Mutating a minibinder against a Gfo/Idh/MocA family oxidoreductase

The target was a Gfo/Idh/MocA family oxidoreductase from Bacillota, possibly just one domain of it.

Target sequence: MEVIIMNVGFIGAGKVGCSFGKYFQEHKIQVTGFYSKSEDSSLAASNFTSSKQYLNLRELVDENDTIFITTPDGQIQEVWQKIKNYQIKNKLICHCSGAISSDIFSNIQDYGAYGYSVHPMFSISDKYNSYKKLKKSFIT

Starting binder: MTIPEKFLESMLEDLKDDEEARKKLREAFEEILKKVEKEYGGKPLSLAEERAKILKIIMALLEEDIPLYEEYEKKKSQ

Structure prediction before any mutation:
Amino acid sequence: MEVIIMNVGFIGAGKVGCSFGKYFQEHKIQVTGFYSKSEDSSLAASNFTSSKQYLNLRELVDENDTIFITTPDGQIQEVWQKIKNYQIKNKLICHCSGAISSDIFSNIQDYGAYGYSVHPMFSISDKYNSYKKLKKSFIT
Amino acid sequence: MTIPEKFLESMLEDLKDDEEARKKLREAFEEILKKVEKEYGGKPLSLAEERAKILKIIMALLEEDIPLYEEYEKKKSQ
């Protein structure tokens, strides 16, 4: 029986990214680290999760099989346009917006990758704020 | 154990003093597995598709866990 290995990297180091990162890590999903345009934000996220601060977006993409884009909705397409030209074959590319579908990852099949939208039913920040202690809460 | 099973076990540990909540969460997990296997099962999946399947299970289970844990915490604070 093969055990599926998942290495998750986050593009976006705000509340959503930190909450998912910490939550996944505490439930035995490997979180390698965070990239953000704001180096202060990615440093804070990496310290919070005891993971790597990626200063190079390509390096984050290269080191992970699962990529979470947790930037604000308006930035998701820009991120996709950058990373689609990296080596993304066989990678899972995710976003966390309830307002858009994975169709924002235009032509993802042509790159051999798979797109997924993880947030159709609830806002993670609202629920984590309400249940802060519930899952070894994210500290804002 | 699989990643979703590890996720479930961690959630169950957080509910260790409430057997009703634990039962509800296990039942929810079984229902989630049935739905996801119907959607994906019976065919070969790429590794990316396997990971997407794992995420679908995890996110569905998280959605079930949150209200159970909230009620559990209310009981403990009384």

All structures and changes in binding described here were computed, not measured.

The first candidate was Arg51Ile, in the binder's third helix. Arg51 formed a salt bridge with the target's Asp65, hydrogen-bonded to its Ile5 backbone and lay against its Met6. The prediction flagged a large affinity loss relative to the starting design. Isoleucine touched target Met6, Asp65 and Leu92 but made neither polar bond, and leaving a carboxylate beside a hydrocarbon probably explains the cost.

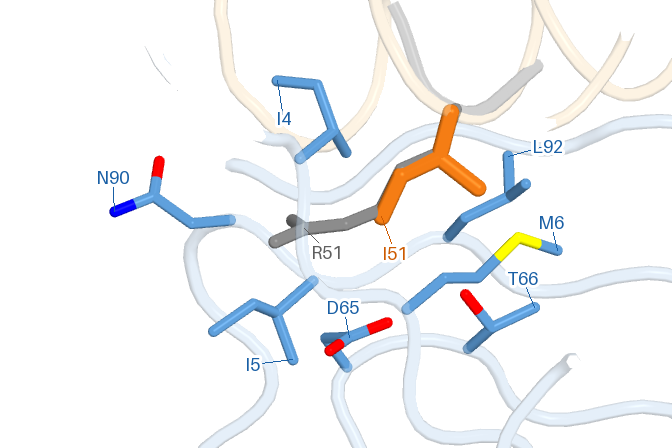
Arg51Ile near target Ile5, Met6 and Asp65, with the old side chain gray, the new one orange and target residues blue. Here and below, any dashes link polar atoms that lie close in one sampled model; the text counts only contacts that most of the models share.

Ile58Gln/Tyr69Asn changed two third-helix residues. Ile58 grazed target Ile29, while Tyr69 rested on target Leu134 and hydrogen-bonded to its backbone. The computed binding call was a loss. Gln58 sat more firmly against Ile29, but Asn69 had no lasting partner. Either the lost tyrosine contact or an amide beside a hydrophobic side chain could have been responsible.

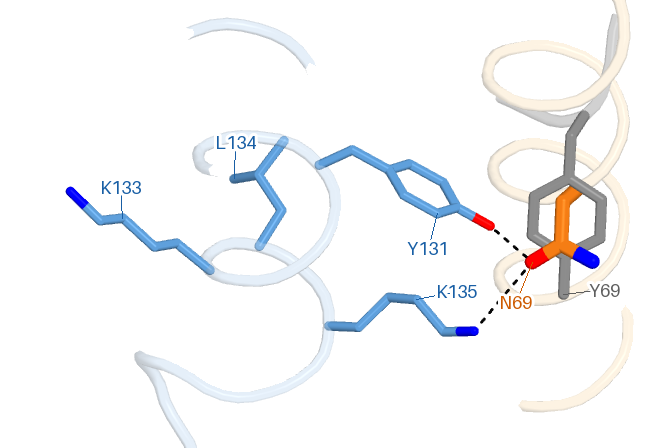
Tyr69Asn beside target Tyr131, Leu134 and Lys135.

Consider next Phe7Met/Arg51Trp. Phe7, in the first helix, lay against target Tyr23 and His27, and Arg51 held its polar bonds to target Ile5 and Asp65. The pair was predicted to hurt binding badly. Methionine kept the phenylalanine's partners, whereas tryptophan touched target Met6 and Leu92 without either bond. Given the isoleucine result, position 51 was the likelier cause.

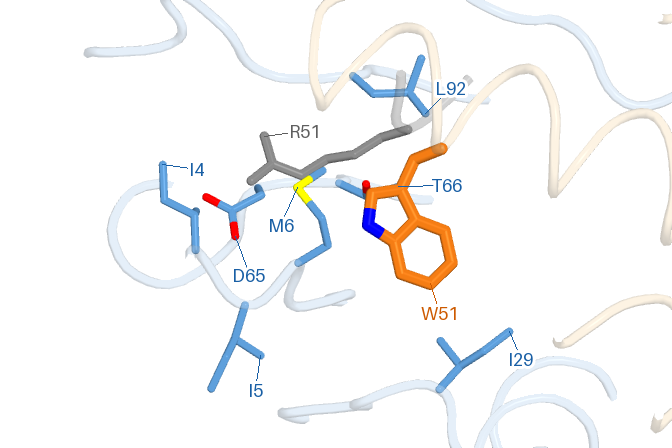
Arg51Trp among target Met6, Asp65 and Leu92.

Phe7Asn/Arg51Asn replaced the same ring at target Tyr23 and His27 and the same arginine at target Asp65. In the model, this seemed to weaken binding. The binder shifted, Asn7 hydrogen-bonded to His27 and Asn51 to Asp65. Keeping a polar partner for the aspartate may be why the loss was smaller than with isoleucine or tryptophan, though the second mutation clouds the comparison.

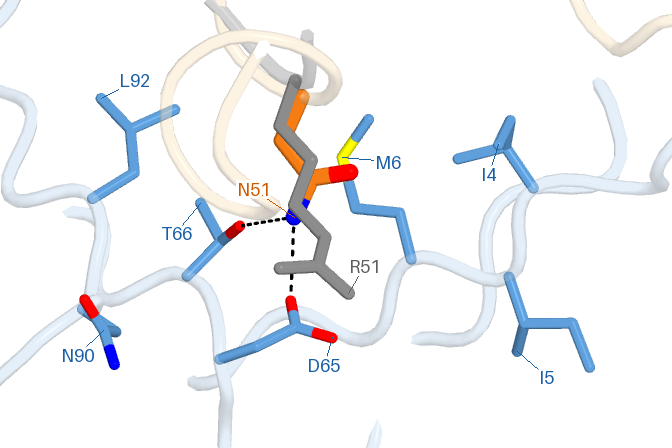
Arg51Asn near target Ile5, Met6 and Asp65.

In Glu50Pro/Asp65Asn, both in the third helix, the binder's Glu50 had touched target Ile4 and its own Asp65 had brushed target Tyr23. Predicted affinity was far lower than for the starting design, which remained the best so far. The binder could not be placed reliably, so there were no contacts to interpret. Proline lacks the backbone NH that a helix relies on and is the natural suspect, but it was not tested alone.

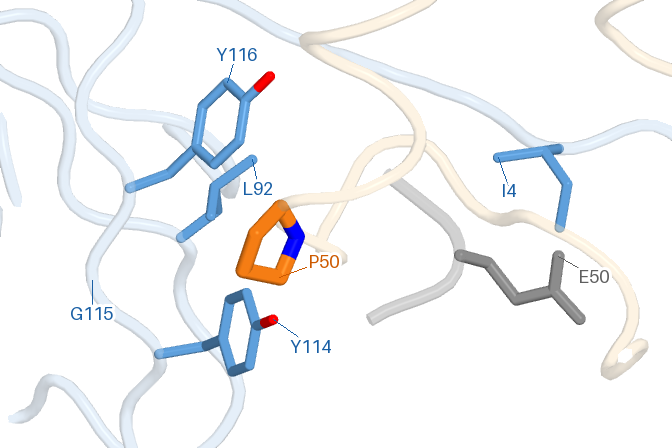
Glu50Pro laid onto the earlier design's pose, near target Ile4, Leu92 and Tyr114.

Lys6Leu/Leu62Met altered first-helix Lys6, which scarcely reached target Lys28, and third-helix Leu62, which touched target Tyr23. This was flagged as a predicted affinity gain, and both mutations were carried forward. Leu6 settled against Lys28, and Met62 reached target Phe20 and Phe122 as well as Tyr23. Removing a positive charge beside a lysine may have helped, as may fitting a flexible side chain among aromatic rings.

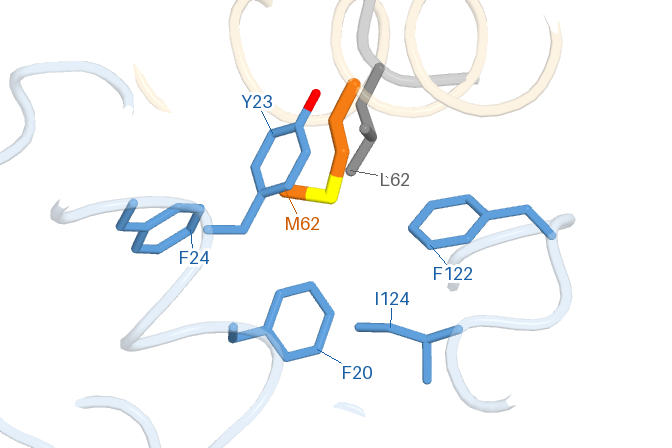
Leu62Met among target Phe20, Tyr23 and Phe122.

Lys56Arg changed a third-helix lysine in glancing contact with target Tyr116. The computed call against the best design so far was no real change, and it was not kept. Arginine lay more fully against the ring, but this exchange of like charges apparently added little.

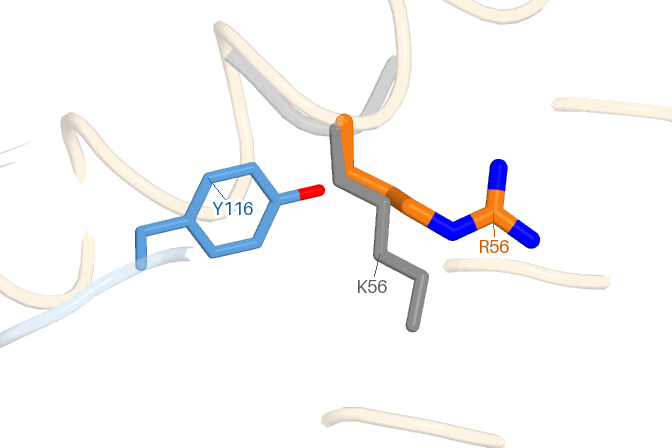
Lys56Arg beside target Tyr116.

Now take Glu63Ile/Asp65Leu, in the third helix. Glu63 touched target Met121 and Phe122 and hydrogen-bonded to the Met121 backbone, and the binder's Asp65 by now hydrogen-bonded to target Tyr23. The mutations were predicted to hurt binding. Ile63 met target Ile124 and Leu65 met target Tyr131, but neither side chain could make those hydrogen bonds. The new hydrophobic contacts presumably did not repay the loss.

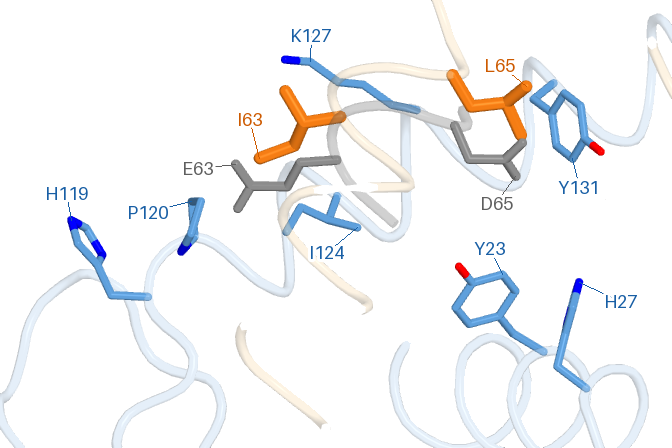
Glu63Ile/Asp65Leu with target Tyr23, Ile124 and Tyr131.

Phe7Gln/Met62Ala removed Phe7 from target Tyr23, His27 and Ile29, and Met62 from target Phe20, Tyr23 and Phe122. It seemed to matter little for modelled binding, and neither mutation was adopted here. Gln7 kept only Ile29 and Ala62 only Tyr23. The contacts do not explain why so much packing could be spared; one mutation may have offset the other.

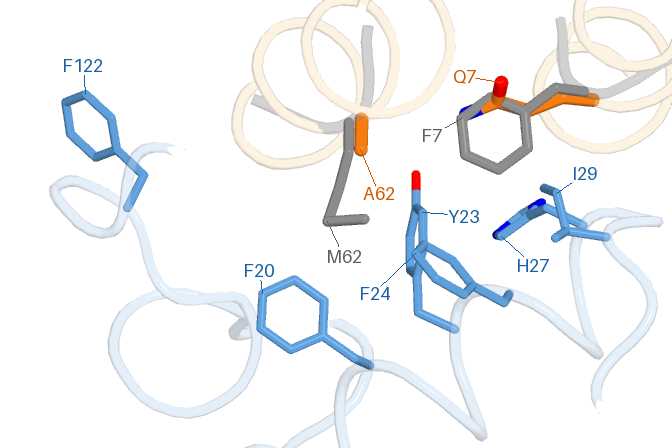
Phe7Gln/Met62Ala with target Phe20, Tyr23, His27 and Ile29.

Glu70His changed a third-helix residue with no persistent target contact. Predicted affinity was similar to that of the best design so far, which stood. Histidine only skimmed target Leu134, probably too lightly to matter.

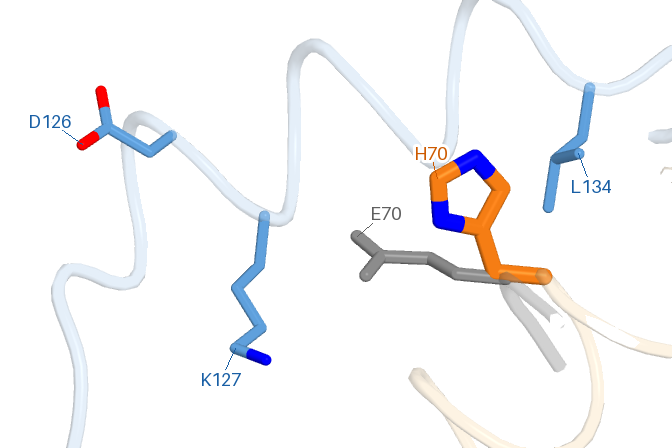
Glu70His near target Lys127 and Leu134.

Leu55Arg/Glu70Asp paired that position with Leu55, which sat on target Phe68 and Tyr116 in the same helix's interface. The prediction flagged a large loss of affinity. The binder took a different pose, with Arg55 against target Ile4 and Met6, salt-bridged to target Asp65 and hydrogen-bonded to the target's Asn90 backbone. Asp70 still made no steady contact, so the likely problem was a charge aimed at a hydrophobic patch.

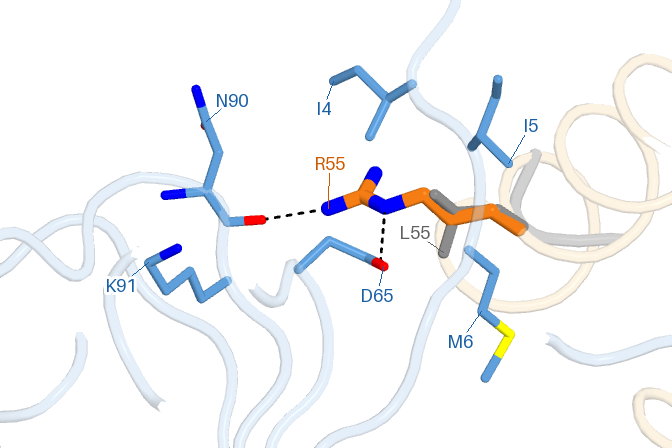
Leu55Arg with the old binder laid onto the new pose, near target Met6, Asp65 and Asn90.

Phe7Gln/Asp65Tyr again replaced the ring lying on target Tyr23, His27 and Ile29, together with the binder aspartate that hydrogen-bonded to Tyr23. The computed binding call was a gain, and the pair joined the best design so far. Gln7 touched Ile29, Tyr65 lay against His27, and the binder's Ile3, Leu55 and Ile58 gained contact with target Met6. The tyrosine may have taken over ring contact that Phe7 vacated, but neither mutation was tried alone.

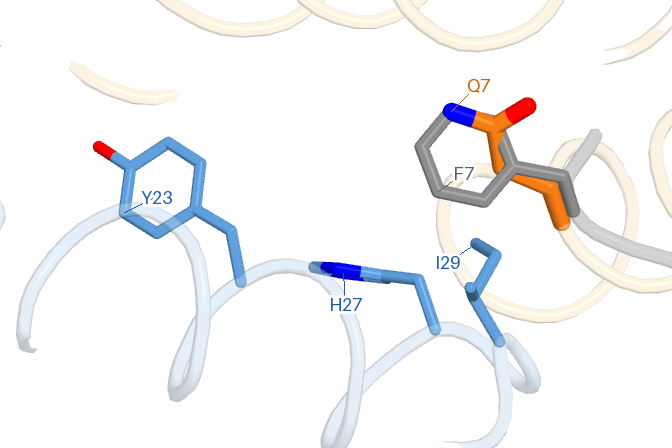
Phe7Gln beside target Tyr23, His27 and Ile29.

Turn to Gln7Asn/Ser10Gly, in the first helix. Gln7 touched target Ile29, while Ser10 hydrogen-bonded to the target's Glu26 backbone and nestled against its His27 and Lys28. Binding was predicted to suffer greatly. Asn7 hydrogen-bonded to His27 instead of reaching Ile29, Gly10 made no stable contact, and binder Tyr65 left His27. Losing the serine hydroxyl, the shorter reach of asparagine and glycine's tendency to loosen helices could all have contributed.

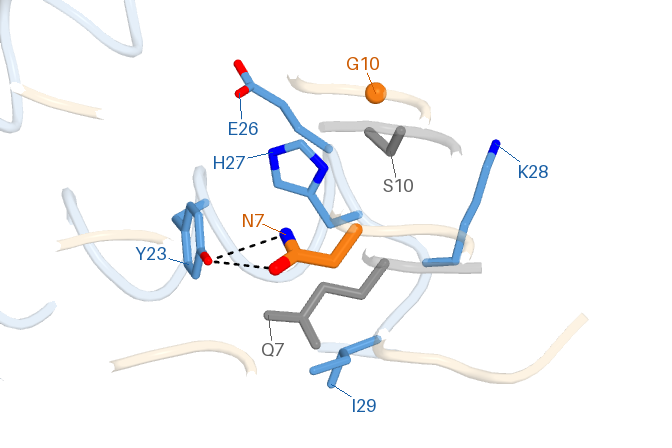
Gln7Asn/Ser10Gly with target Glu26, His27, Lys28 and Ile29.

Leu6Gly/Ser10Thr changed the leucine resting on target Lys28 and that same serine at target Glu26, His27 and Lys28. It appeared to harm predicted binding. Neither new residue held on to the target. Threonine has a hydroxyl too, so perhaps its branched shape fitted poorly, or perhaps Gly6 unsettled the helix.

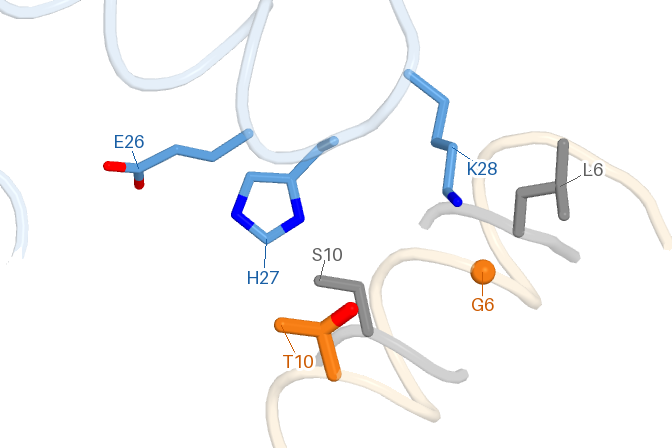
Leu6Gly/Ser10Thr beside target Glu26, His27 and Lys28.

Met11Ile changed a first-helix residue lying against target His27. Predicted affinity was higher than for the best design so far, and the mutation was kept. Isoleucine touched the same histidine, while at target Met6 the binder's Arg51 regained contact and its Ile3, Ile54 and Leu55 lost it. These contacts give no clear explanation, though a stiffer side chain may cost less to fix in place.

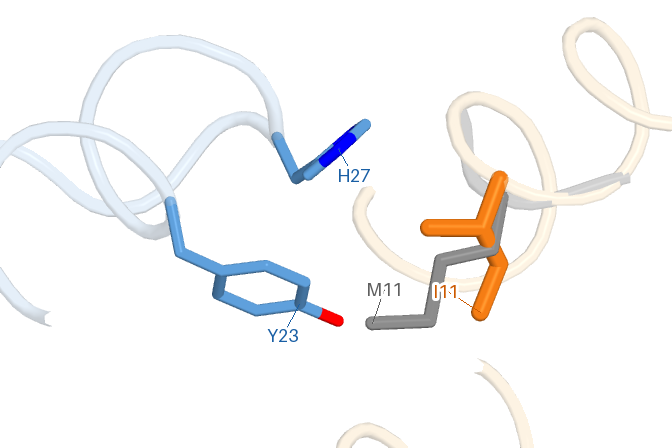
Met11Ile near target Tyr23 and His27.

Ile3Glu/Leu55Tyr replaced first-helix Ile3, loosely in touch with target Ile4, Met6, Lys28 and Ile29, and Leu55, seated on target Phe68, Leu92 and Tyr116. The pair was flagged for a large predicted loss. Glu3 lay against Met6, and Tyr55 spread across target Met6, Phe24, Thr66, Phe68 and Leu92 while leaving Tyr116. Despite the wider contact, tyrosine may have been too bulky or polar for this spot, and a charge beside Met6 may also have cost something.

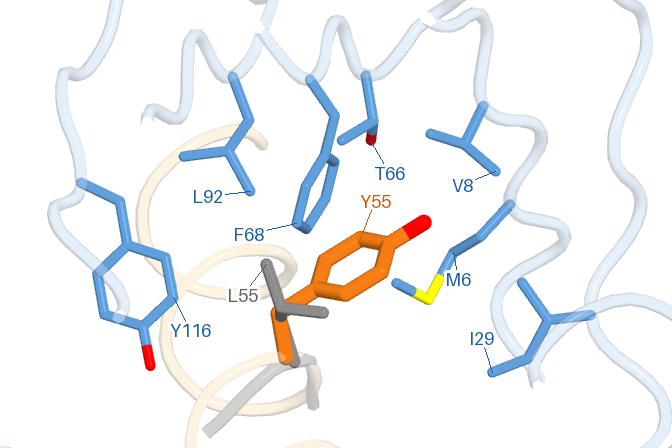
Leu55Tyr among target Met6, Phe68, Leu92 and Tyr116.

Tyr69Phe/Glu73Asp changed two residues late in the third helix, neither in steady contact with the target at this stage. The computed call was essentially no change, and they were not retained. The replacements also stayed clear of the target, as might be expected for conservative changes outside the interface.

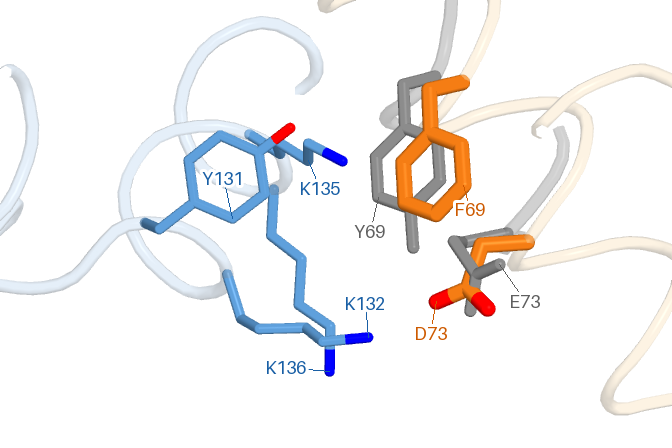
Tyr69Phe/Glu73Asp near target Tyr131, Lys132 and Lys135.

The best design overall carried Lys6Leu, Phe7Gln, Met11Ile, Leu62Met and Asp65Tyr. It was predicted to bind far better than the starting design, with a confidently modelled interface.

Final binder: MTIPELQLESILEDLKDDEEARKKLREAFEEILKKVEKEYGGKPLSLAEERAKILKIIMALMEEYIPLYEEYEKKKSQ

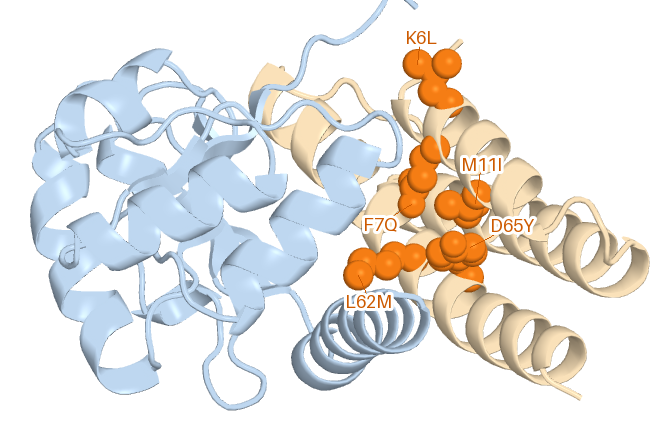
The final complex, with the target pale blue, the binder pale orange and side chains that differ from the start as orange spheres.

Against this target, the predictions favor a third helix with a polar anchor beside a hydrophobic face. The anchor is Arg51, bonded to target Asp65 and the Ile5 backbone, and the only residue whose replacement alone gave a large predicted loss. The face includes Leu55 on target Phe68, Leu92 and Tyr116, and the unvaried Met59 on target Phe20, Phe24, Val118 and Met121. Met62 lies on target Phe20 and Tyr23, although alanine was tolerated there alongside Gln7. Farther along, the favored residues are Glu63, near target Met121 and Ile124, and Tyr65, which ended up against target Tyr23.

On the first helix, the predictions favor leucine at 6 against target Lys28, a small hydrogen-bonding serine at 10 for target Glu26 and His27, and isoleucine at 11 against His27. Glutamine at 7, favored in combination with Tyr65, finally touched target Ile29 and hydrogen-bonded to Tyr23. The changes to avoid, mostly judged from paired mutations, are hydrophobic or short replacements at 51, charged or bulky residues at 55, asparagine at 7, and proline or glycine in the contacting helices. The substitutions tried at 56, 70 and 73 offered no predicted benefit, and extra contact alone was a poor guide to improvement.